# Mutations in a minibinder against a bacterial calcium-binding protein

The target was a bacterial calcium-binding protein.

Target sequence: MGISMRRALIAALLLGGALLGSTAPAAAQPFVGTAGADRVLGTAGDDVVHLRGGADRARTREGDDLVHGGDGADRLRGGRGDDRLHGGAGWDLLVGAAGADRIHAGPQADVVRPGTGADRVRLGRGDDEVLLEPDGAVDVIRCGSGRDVVVALPELEEHDVLIGCERVEFLSIEA

Starting minibinder sequence: DDRRRWRRLAIYGWLLMDDRDIDDNDAAFDRADRAVDAVRRGDDRGRRRAARRGRAMLRRYRRR

Here is the predicted structure of the unmutated complex.
Amino acid sequence: MGISMRRALIAALLLGGALLGSTAPAAAQPFVGTAGADRVLGTAGDDVVHLRGGADRARTREGDDLVHGGDGADRLRGGRGDDRLHGGAGWDLLVGAAGADRIHAGPQADVVRPGTGADRVRLGRGDDEVLLEPDGAVDVIRCGSGRDVVVALPELEEHDVLIGCERVEFLSIEA
Amino acid sequence: DDRRRWRRLAIYGWLLMDDRDIDDNDAAFDRADRAVDAVRRGDDRGRRRAARRGRAMLRRYRRR
Repeated sequence: MGISMRRALIAALLLGGALLGSTAPAAAQPFVGTAGADRVLGTAGDDVVHLRGGADRARTREGDDLVHGGDGADRLRGGRGDDRLHGGAGWDLLVGAAGADRIHAGPQADVVRPGTGADRVRLGRGDDEVLLEPDGAVDVIRCGSGRDVVVALPELEEHDVLIGCERVEFLSIEA
Repeated sequence: DDRRRWRRLAIYGWLLMDDRDIDDNDAAFDRADRAVDAVRRGDDRGRRRAARRGRAMLRRYRRR
């Protein structure tokens, strides 16, 4: 149960993958965290990660990954591929990175960087922040309730769709 | 300069880390995590180091 065992949990969850014969794909196995703080490094395949409670950190790398942060202030990175990130409750940091990602930040104040690719973001409740970068792809941002900020780094692309987003801040990195 | 500027620099430094840099440098990723931890705890002993790291990351991002 120690902290170092969290990196081995993916291997432990693979133990049951072959029990029932050839009926199911055995690629990525689910990782299930603890109620405490967990650190997860995924595989190059499609991962499913449930971090539960605690202030957790997950980086799922390549593959089309599904990550549930749960309660607590979580830090989630999807990596390459079309990922689905759920921050859950708490003050989460969410990075979709490359690919067409779907991000649900959840309640409380979250900060989201969708990254490159055509992303869909729901910020949820709370005073949230989303960092948008010019990448040529169409992003759809639903800000939800609360005092949310779209931070353009450095400019907002005209084709991006902002729903319920009343505050836009332009941040010049040179400044 | 108030805590919002330092907080923003540390948080953006974490958010803008290059996936390649993370893959090649676990220690840099761990330092970025600790900078965010310090900001969230209100611990300013490491804030200046975290802010310098965040500024460097933002400058690197600008050069792309």

All structures and outcomes here were computed rather than measured, so every statement about binding is a prediction.

## Trial 1: W14E/D30R/R62L

With W14E/D30R/R62L, predicted affinity fell sharply from that of the starting design, the initial reference. The variant had no reliable binding pose. In the binder's first helix, W14 had rested against target R75, R77, L93 and V95, a surface that glutamate would cover poorly. Binder D30 had only grazed target R39, while binder R62 had lain against target I173 and paired with E174. Losing the tryptophan was a plausible cause, though it was not tested alone.

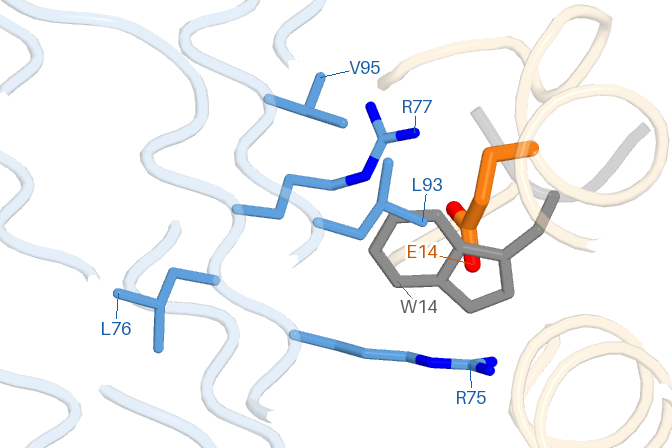
W14E near target R75, R77, L93 and V95, with the old side chain gray, the new one orange and target residues blue. In every panel, a dashed line is a polar contact in that particular model; the text counts only contacts that most of the models share.

## Trial 2: R5H

R5H raised predicted affinity and was carried forward in the new reference. Neither residue at this first-helix position touched the target consistently. Elsewhere, binder R62 gained contact with target P154, and binder Y61 lost contact with target I173. These shifts did not clearly explain the improvement.

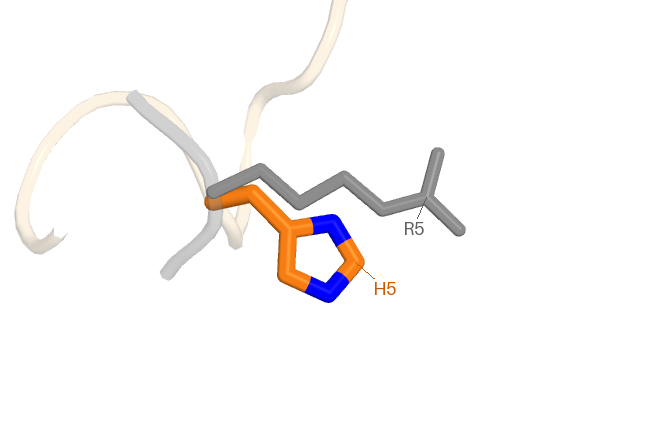
R5H, with no target residue near enough to be drawn.

## Trial 3: L16Y/D19E/Y61F

Predicted affinity dropped steeply with L16Y/D19E/Y61F. Tyrosine at binder position 16 reached target L131, E133 and L153, but lacked the leucine's backbone hydrogen bond with target R113. In the second helix, D19E exchanged a salt bridge to target R59 for contact with A97. In the fourth, Y61F removed the hydroxyl that had bonded to target E133, which now bonded to binder Y16. The new contacts apparently did not compensate for the polar interactions lost.

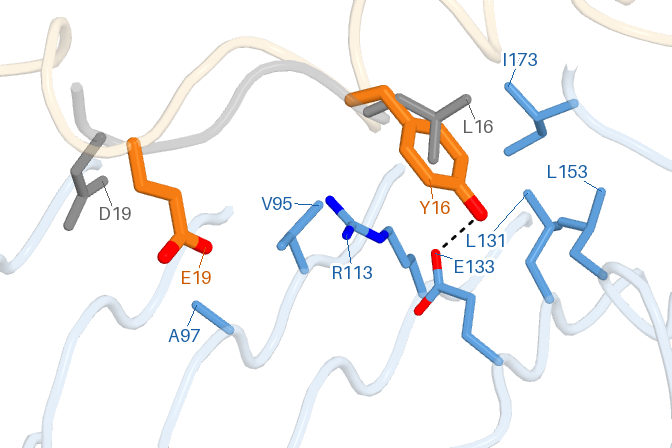
L16Y and D19E among target A97, R113, L131, E133 and L153.

## Trial 4: Y12L

Y12L alone caused a large fall in predicted affinity. The first-helix tyrosine had hydrogen-bonded to target E129 and lain against E129, L131 and L171; leucine retained only L171. Binder R4 formed a salt bridge with target E129, yet this did not rescue the design. The site seemed to need both the ring's breadth and its polar tip.

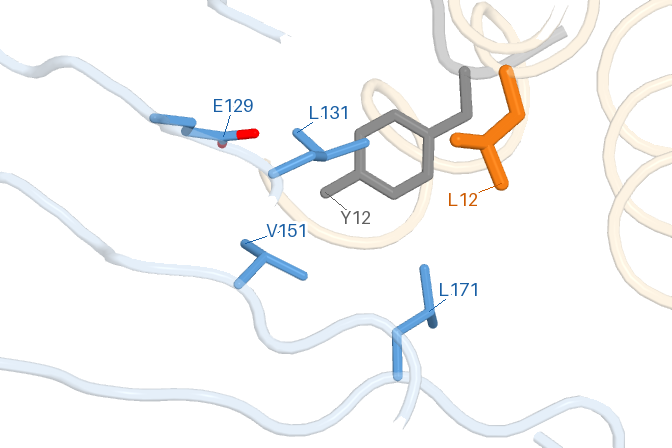
Y12L beside target E129, L131, V151 and L171.

## Trial 5: D19R/D23I/D33Y

D19R/D23I/D33Y lowered predicted affinity greatly, and the complex could not be modelled with confidence. Binder D19 and D23 had formed salt bridges with target R59, while D33, in the third helix, had engaged target R39, R57 and R75. Removing these acids and adding an arginine probably spoiled the charge match with this basic face.

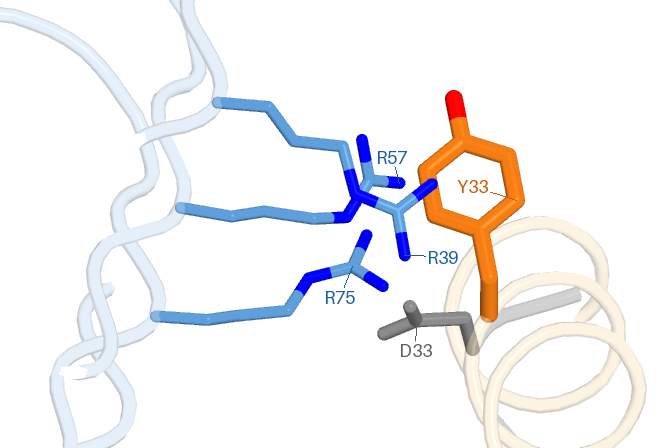
D33Y near target R39, R57 and R75, with the variant laid onto the earlier design's pose.

## Trial 6: L16K/D23Q/R62S

Predicted affinity also plunged with L16K/D23Q/R62S, which yielded no dependable pose. L16K put a positive charge where leucine had touched target R113. D23Q neutralized a partner of target R59, and R62S shortened a side chain that had rested on target P154 and I173. Any of these could have contributed.

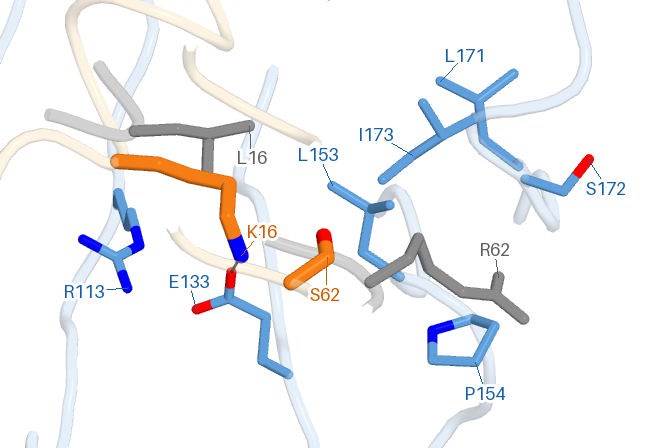
L16K and R62S near target R113, P154 and I173.

## Trial 7: M17E

M17E produced a steep decline in predicted affinity. Methionine, in the loop after the binder's first helix, had made a backbone hydrogen bond with target R77. Glutamate scarcely reached that arginine despite its opposite charge, and binder I22 lost contact with it too. The mutation may have disturbed how the loop sat against the target.

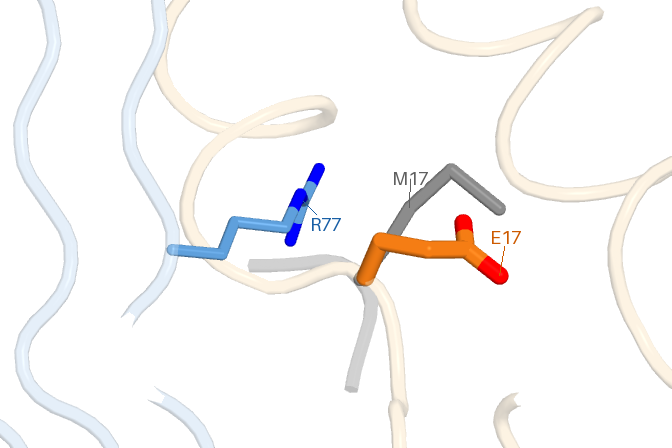
M17E beside target R77.

## Trial 8: R62W

Under R62W, predicted affinity fell. Near the end of the binder's fourth helix, tryptophan kept the arginine's contacts with target P154 and I173 and added L153 and L171. A large ring seemed chemically suited to this nonpolar patch, and the contacts did not explain the decline.

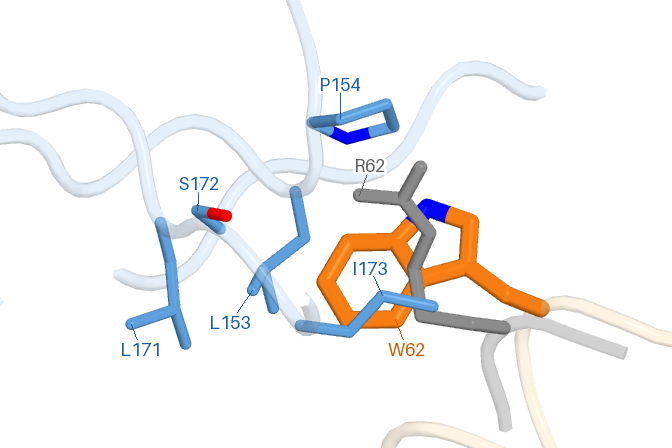
R62W against target L153, P154, L171 and I173.

## Trial 9: I11N/L16E/R40Y

I11N/L16E/R40Y cut predicted affinity severely and left the binder's placement uncertain. Binder I11 had fitted against target W91, L93 and V111, a hydrophobic surface ill suited to asparagine. Binder L16 had touched target R113, and binder R40 had lain on target W91. Even with an acid offered to R113, the combination fared poorly, perhaps through lost nonpolar packing.

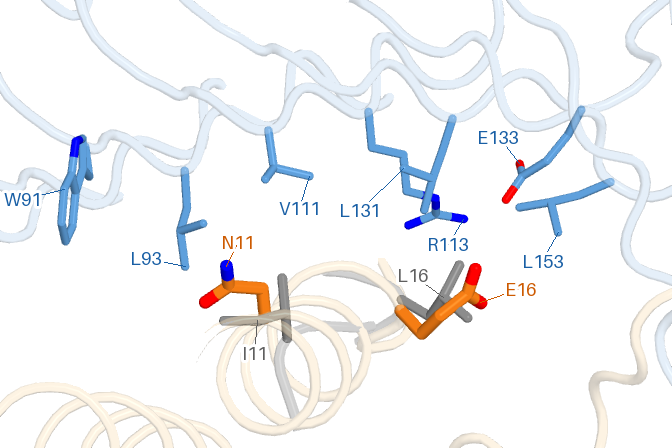
I11N and L16E near target W91, L93, V111 and R113.

## Trial 10: F29Y/R40E/R62L

Predicted affinity held roughly steady with F29Y/R40E/R62L, and the reference was retained. In the third helix, F29 had only brushed target R39 and R77, whereas tyrosine settled against R59. R40E gave up target W91 for a marginal contact with R75. R62L preserved contact with target P154 and I173 and added L153. Either these positions were tolerant, or gains and losses cancelled.

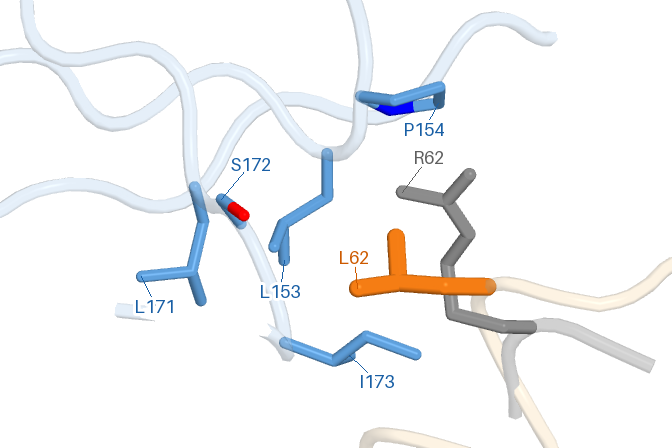
R62L beside target L153, P154 and I173.

## Trial 11: L15I/D33E/D37W

A large drop in predicted affinity followed L15I/D33E/D37W, with no credible pose. Binder L15, in the first helix, had nestled against target V111, R113 and L131, where isoleucine's branching near the backbone might fit badly. D33E preserved its charge, but D37W removed an acid that had bridged target R57 and R75. Their separate effects were unresolved.

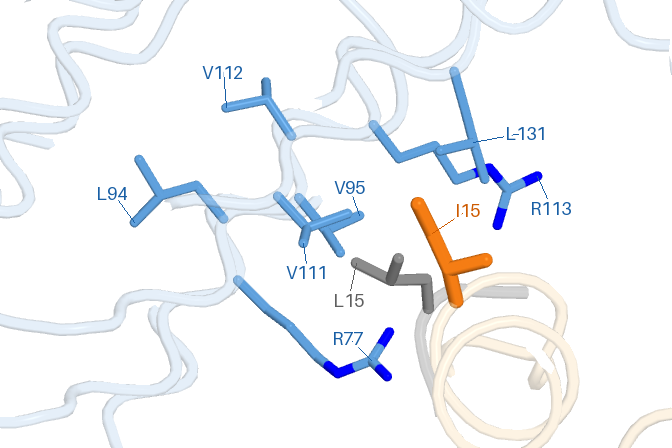
L15I near target V111, R113 and L131, with the variant superimposed on the earlier design's pose.

## Trial 12: L15N

L15N by itself made predicted affinity fall sharply. No reliable complex emerged to replace the leucine's packing on target V111, R113 and L131 or its backbone hydrogen bond with R113. Because asparagine is similar in size but polar, the result suggested that this position needed a hydrophobic side chain.

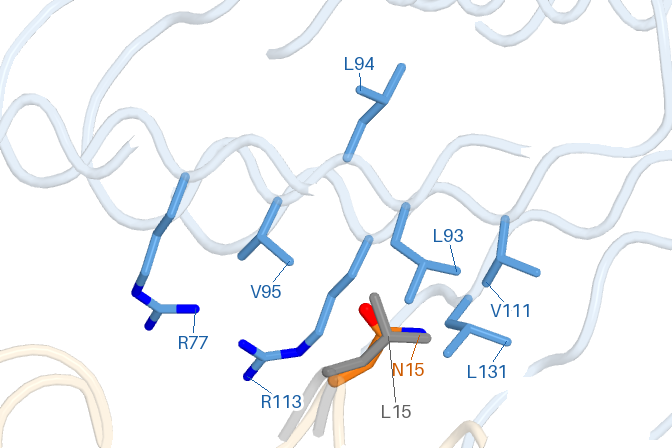
L15N among target L93, V95, V111, R113 and L131.

## Trial 13: L15M/F29Y/R62L

L15M/F29Y/R62L reduced predicted affinity. Binder M15 kept the leucine's contacts and extended to target L93, V95 and V112. Binder Y29 leaned on target R77, which phenylalanine had barely reached, and binder L62 added target L153 and S172. This broader packing offered no evident reason for the loss.

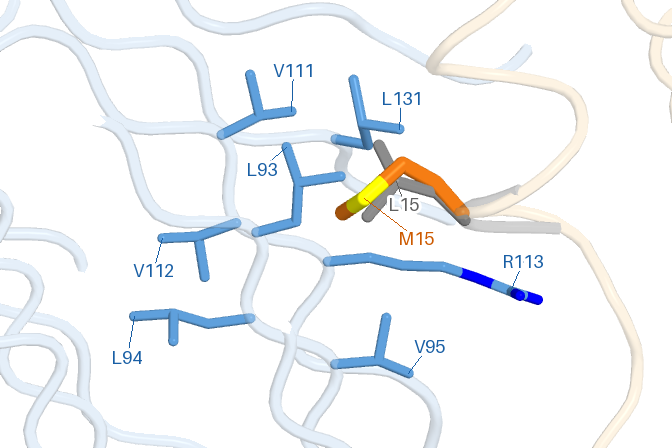
L15M against target L93, V95, V111, V112, R113 and L131.

## Trial 14: L15M/D33E/R62L

Predicted affinity rose with L15M/D33E/R62L, and all three mutations joined R5H in the new reference. The flexible methionine again spread over target L93, V95 and V112 while retaining the leucine's contacts. Binder E33 preserved the salt bridges to target R39, R57 and R75, and binder L62 covered target L153, P154 and I173.

This variant differed from that of trial 13 only in retaining F29 and carrying E33. One or both therefore mattered, perhaps because glutamate reached the arginines more comfortably, but no single mutation could be credited.

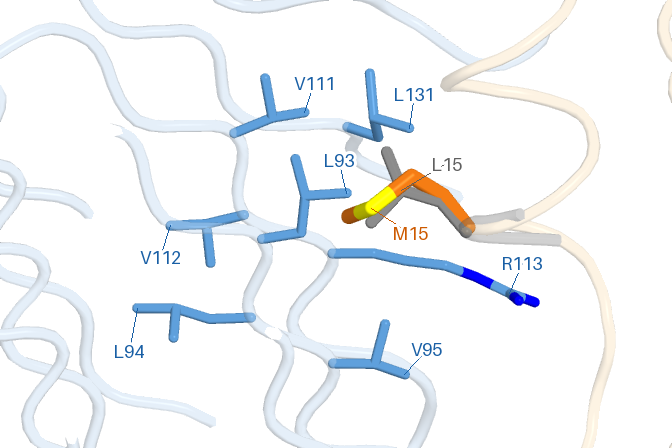
L15M surrounded by target L93, V95, V111, V112, R113 and L131.

## Trial 15: M17Y/D23E/V36E

Against the updated reference, M17Y/D23E/V36E sent predicted affinity far lower and gave no trustworthy pose. Binder M17 had made the backbone bond with target R77, and binder D23 had paired with target R59. In the third helix, V36 had packed against target R75 and L93. Placing a charge beside that leucine or a bulky ring in the loop may have been disruptive.

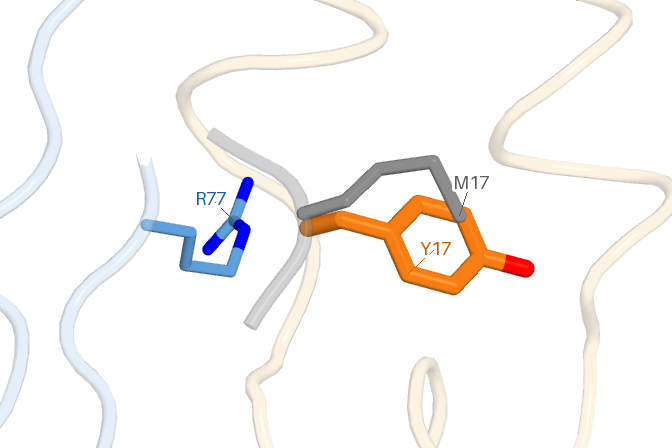
M17Y next to target R77.

## Trial 16: M17E

Retested in this background, M17E again brought a large fall in predicted affinity. Glutamate lost the backbone bond with target R77 and only skimmed R77 and R113. Binder L16 also lost its backbone bond with target R113. Binder D19 switched from target R59 to R77, and binder D26 replaced D23 at R59. These rearrangements supported the inference that residue 17 helped position its neighbors.

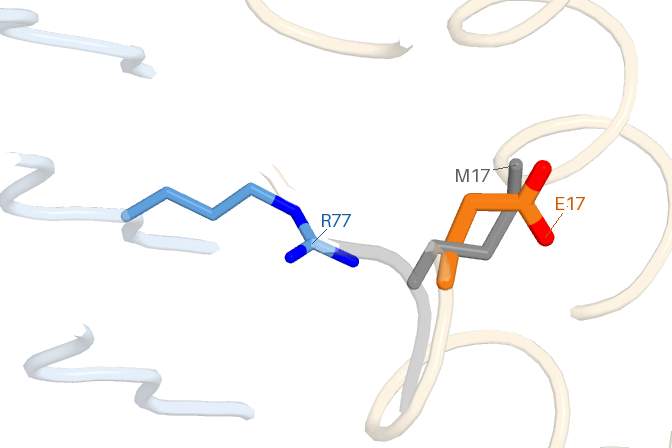
M17E close to target R77.

## Trial 17: E33V

With E33V, predicted affinity fell steeply, and the binder could no longer be placed reliably. The third-helix glutamate had formed salt bridges with target R39, R57 and R75, which a short, uncharged valine could not supply. Since aspartate and glutamate had both supported this network, negative charge appeared to be the essential feature.

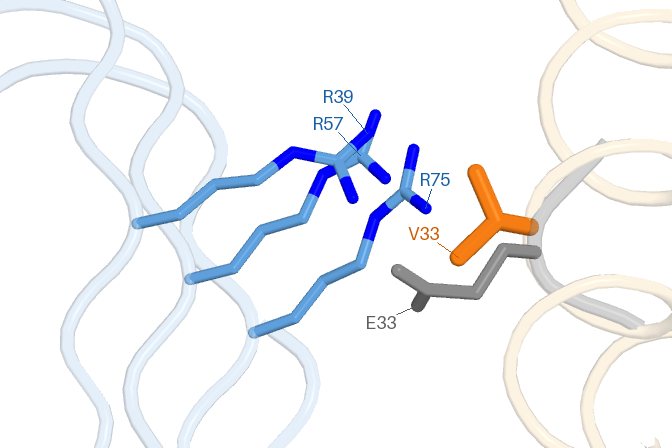
E33V near target R39, R57 and R75, with the variant overlaid on the earlier design's pose.

## What the predictions favor

The best design came from trial 14 and carried R5H/L15M/D33E/R62L. Its predicted affinity exceeded that of the starting design, and its interface was modelled with confidence.

Final sequence: DDRRHWRRLAIYGWMLMDDRDIDDNDAAFDRAERAVDAVRRGDDRGRRRAARRGRAMLRRYLRR

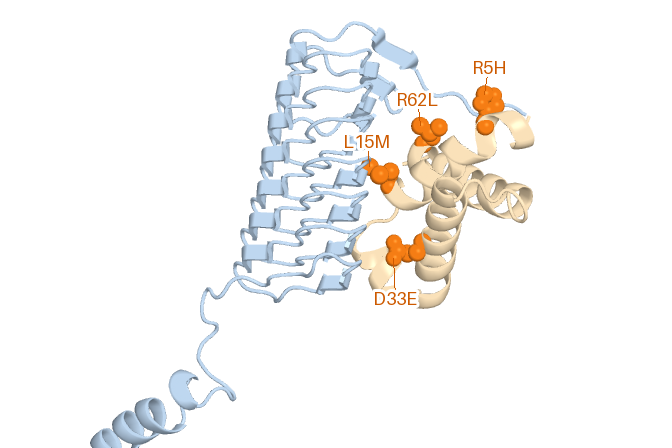
The whole final complex, with the target pale blue, the binder pale orange and side chains that differ from the start shown as orange spheres.

The predictions favored hydrophobic packing on the target's strands, flanked by acids facing its arginines. Single mutations gave the firmest guidance for the binder: tyrosine at 12 for target E129, L131 and L171; a nonpolar residue, leucine or methionine, at 15 for target V111, R113 and L131; methionine over glutamate at 17 beside target R77; and an acid at 33 for target R39, R57 and R75. Histidine was preferred to arginine at 5, for unclear reasons.

Combined mutations more tentatively supported keeping binder I11, W14, L16 and V36 for packing, D19, D23 and D37 for salt bridges, and Y61 for its hydrogen bond to target E133. Binder position 62 accommodated arginine or leucine against target P154 and I173, while tryptophan fared worse.

The changes to avoid were polar substitutions in the hydrophobic center, removal of the acids facing the arginines, and disturbance of the backbone bonds around binder residues 14 to 17. Neither extra contacts nor an opposite charge near a target arginine guaranteed a rise in predicted affinity.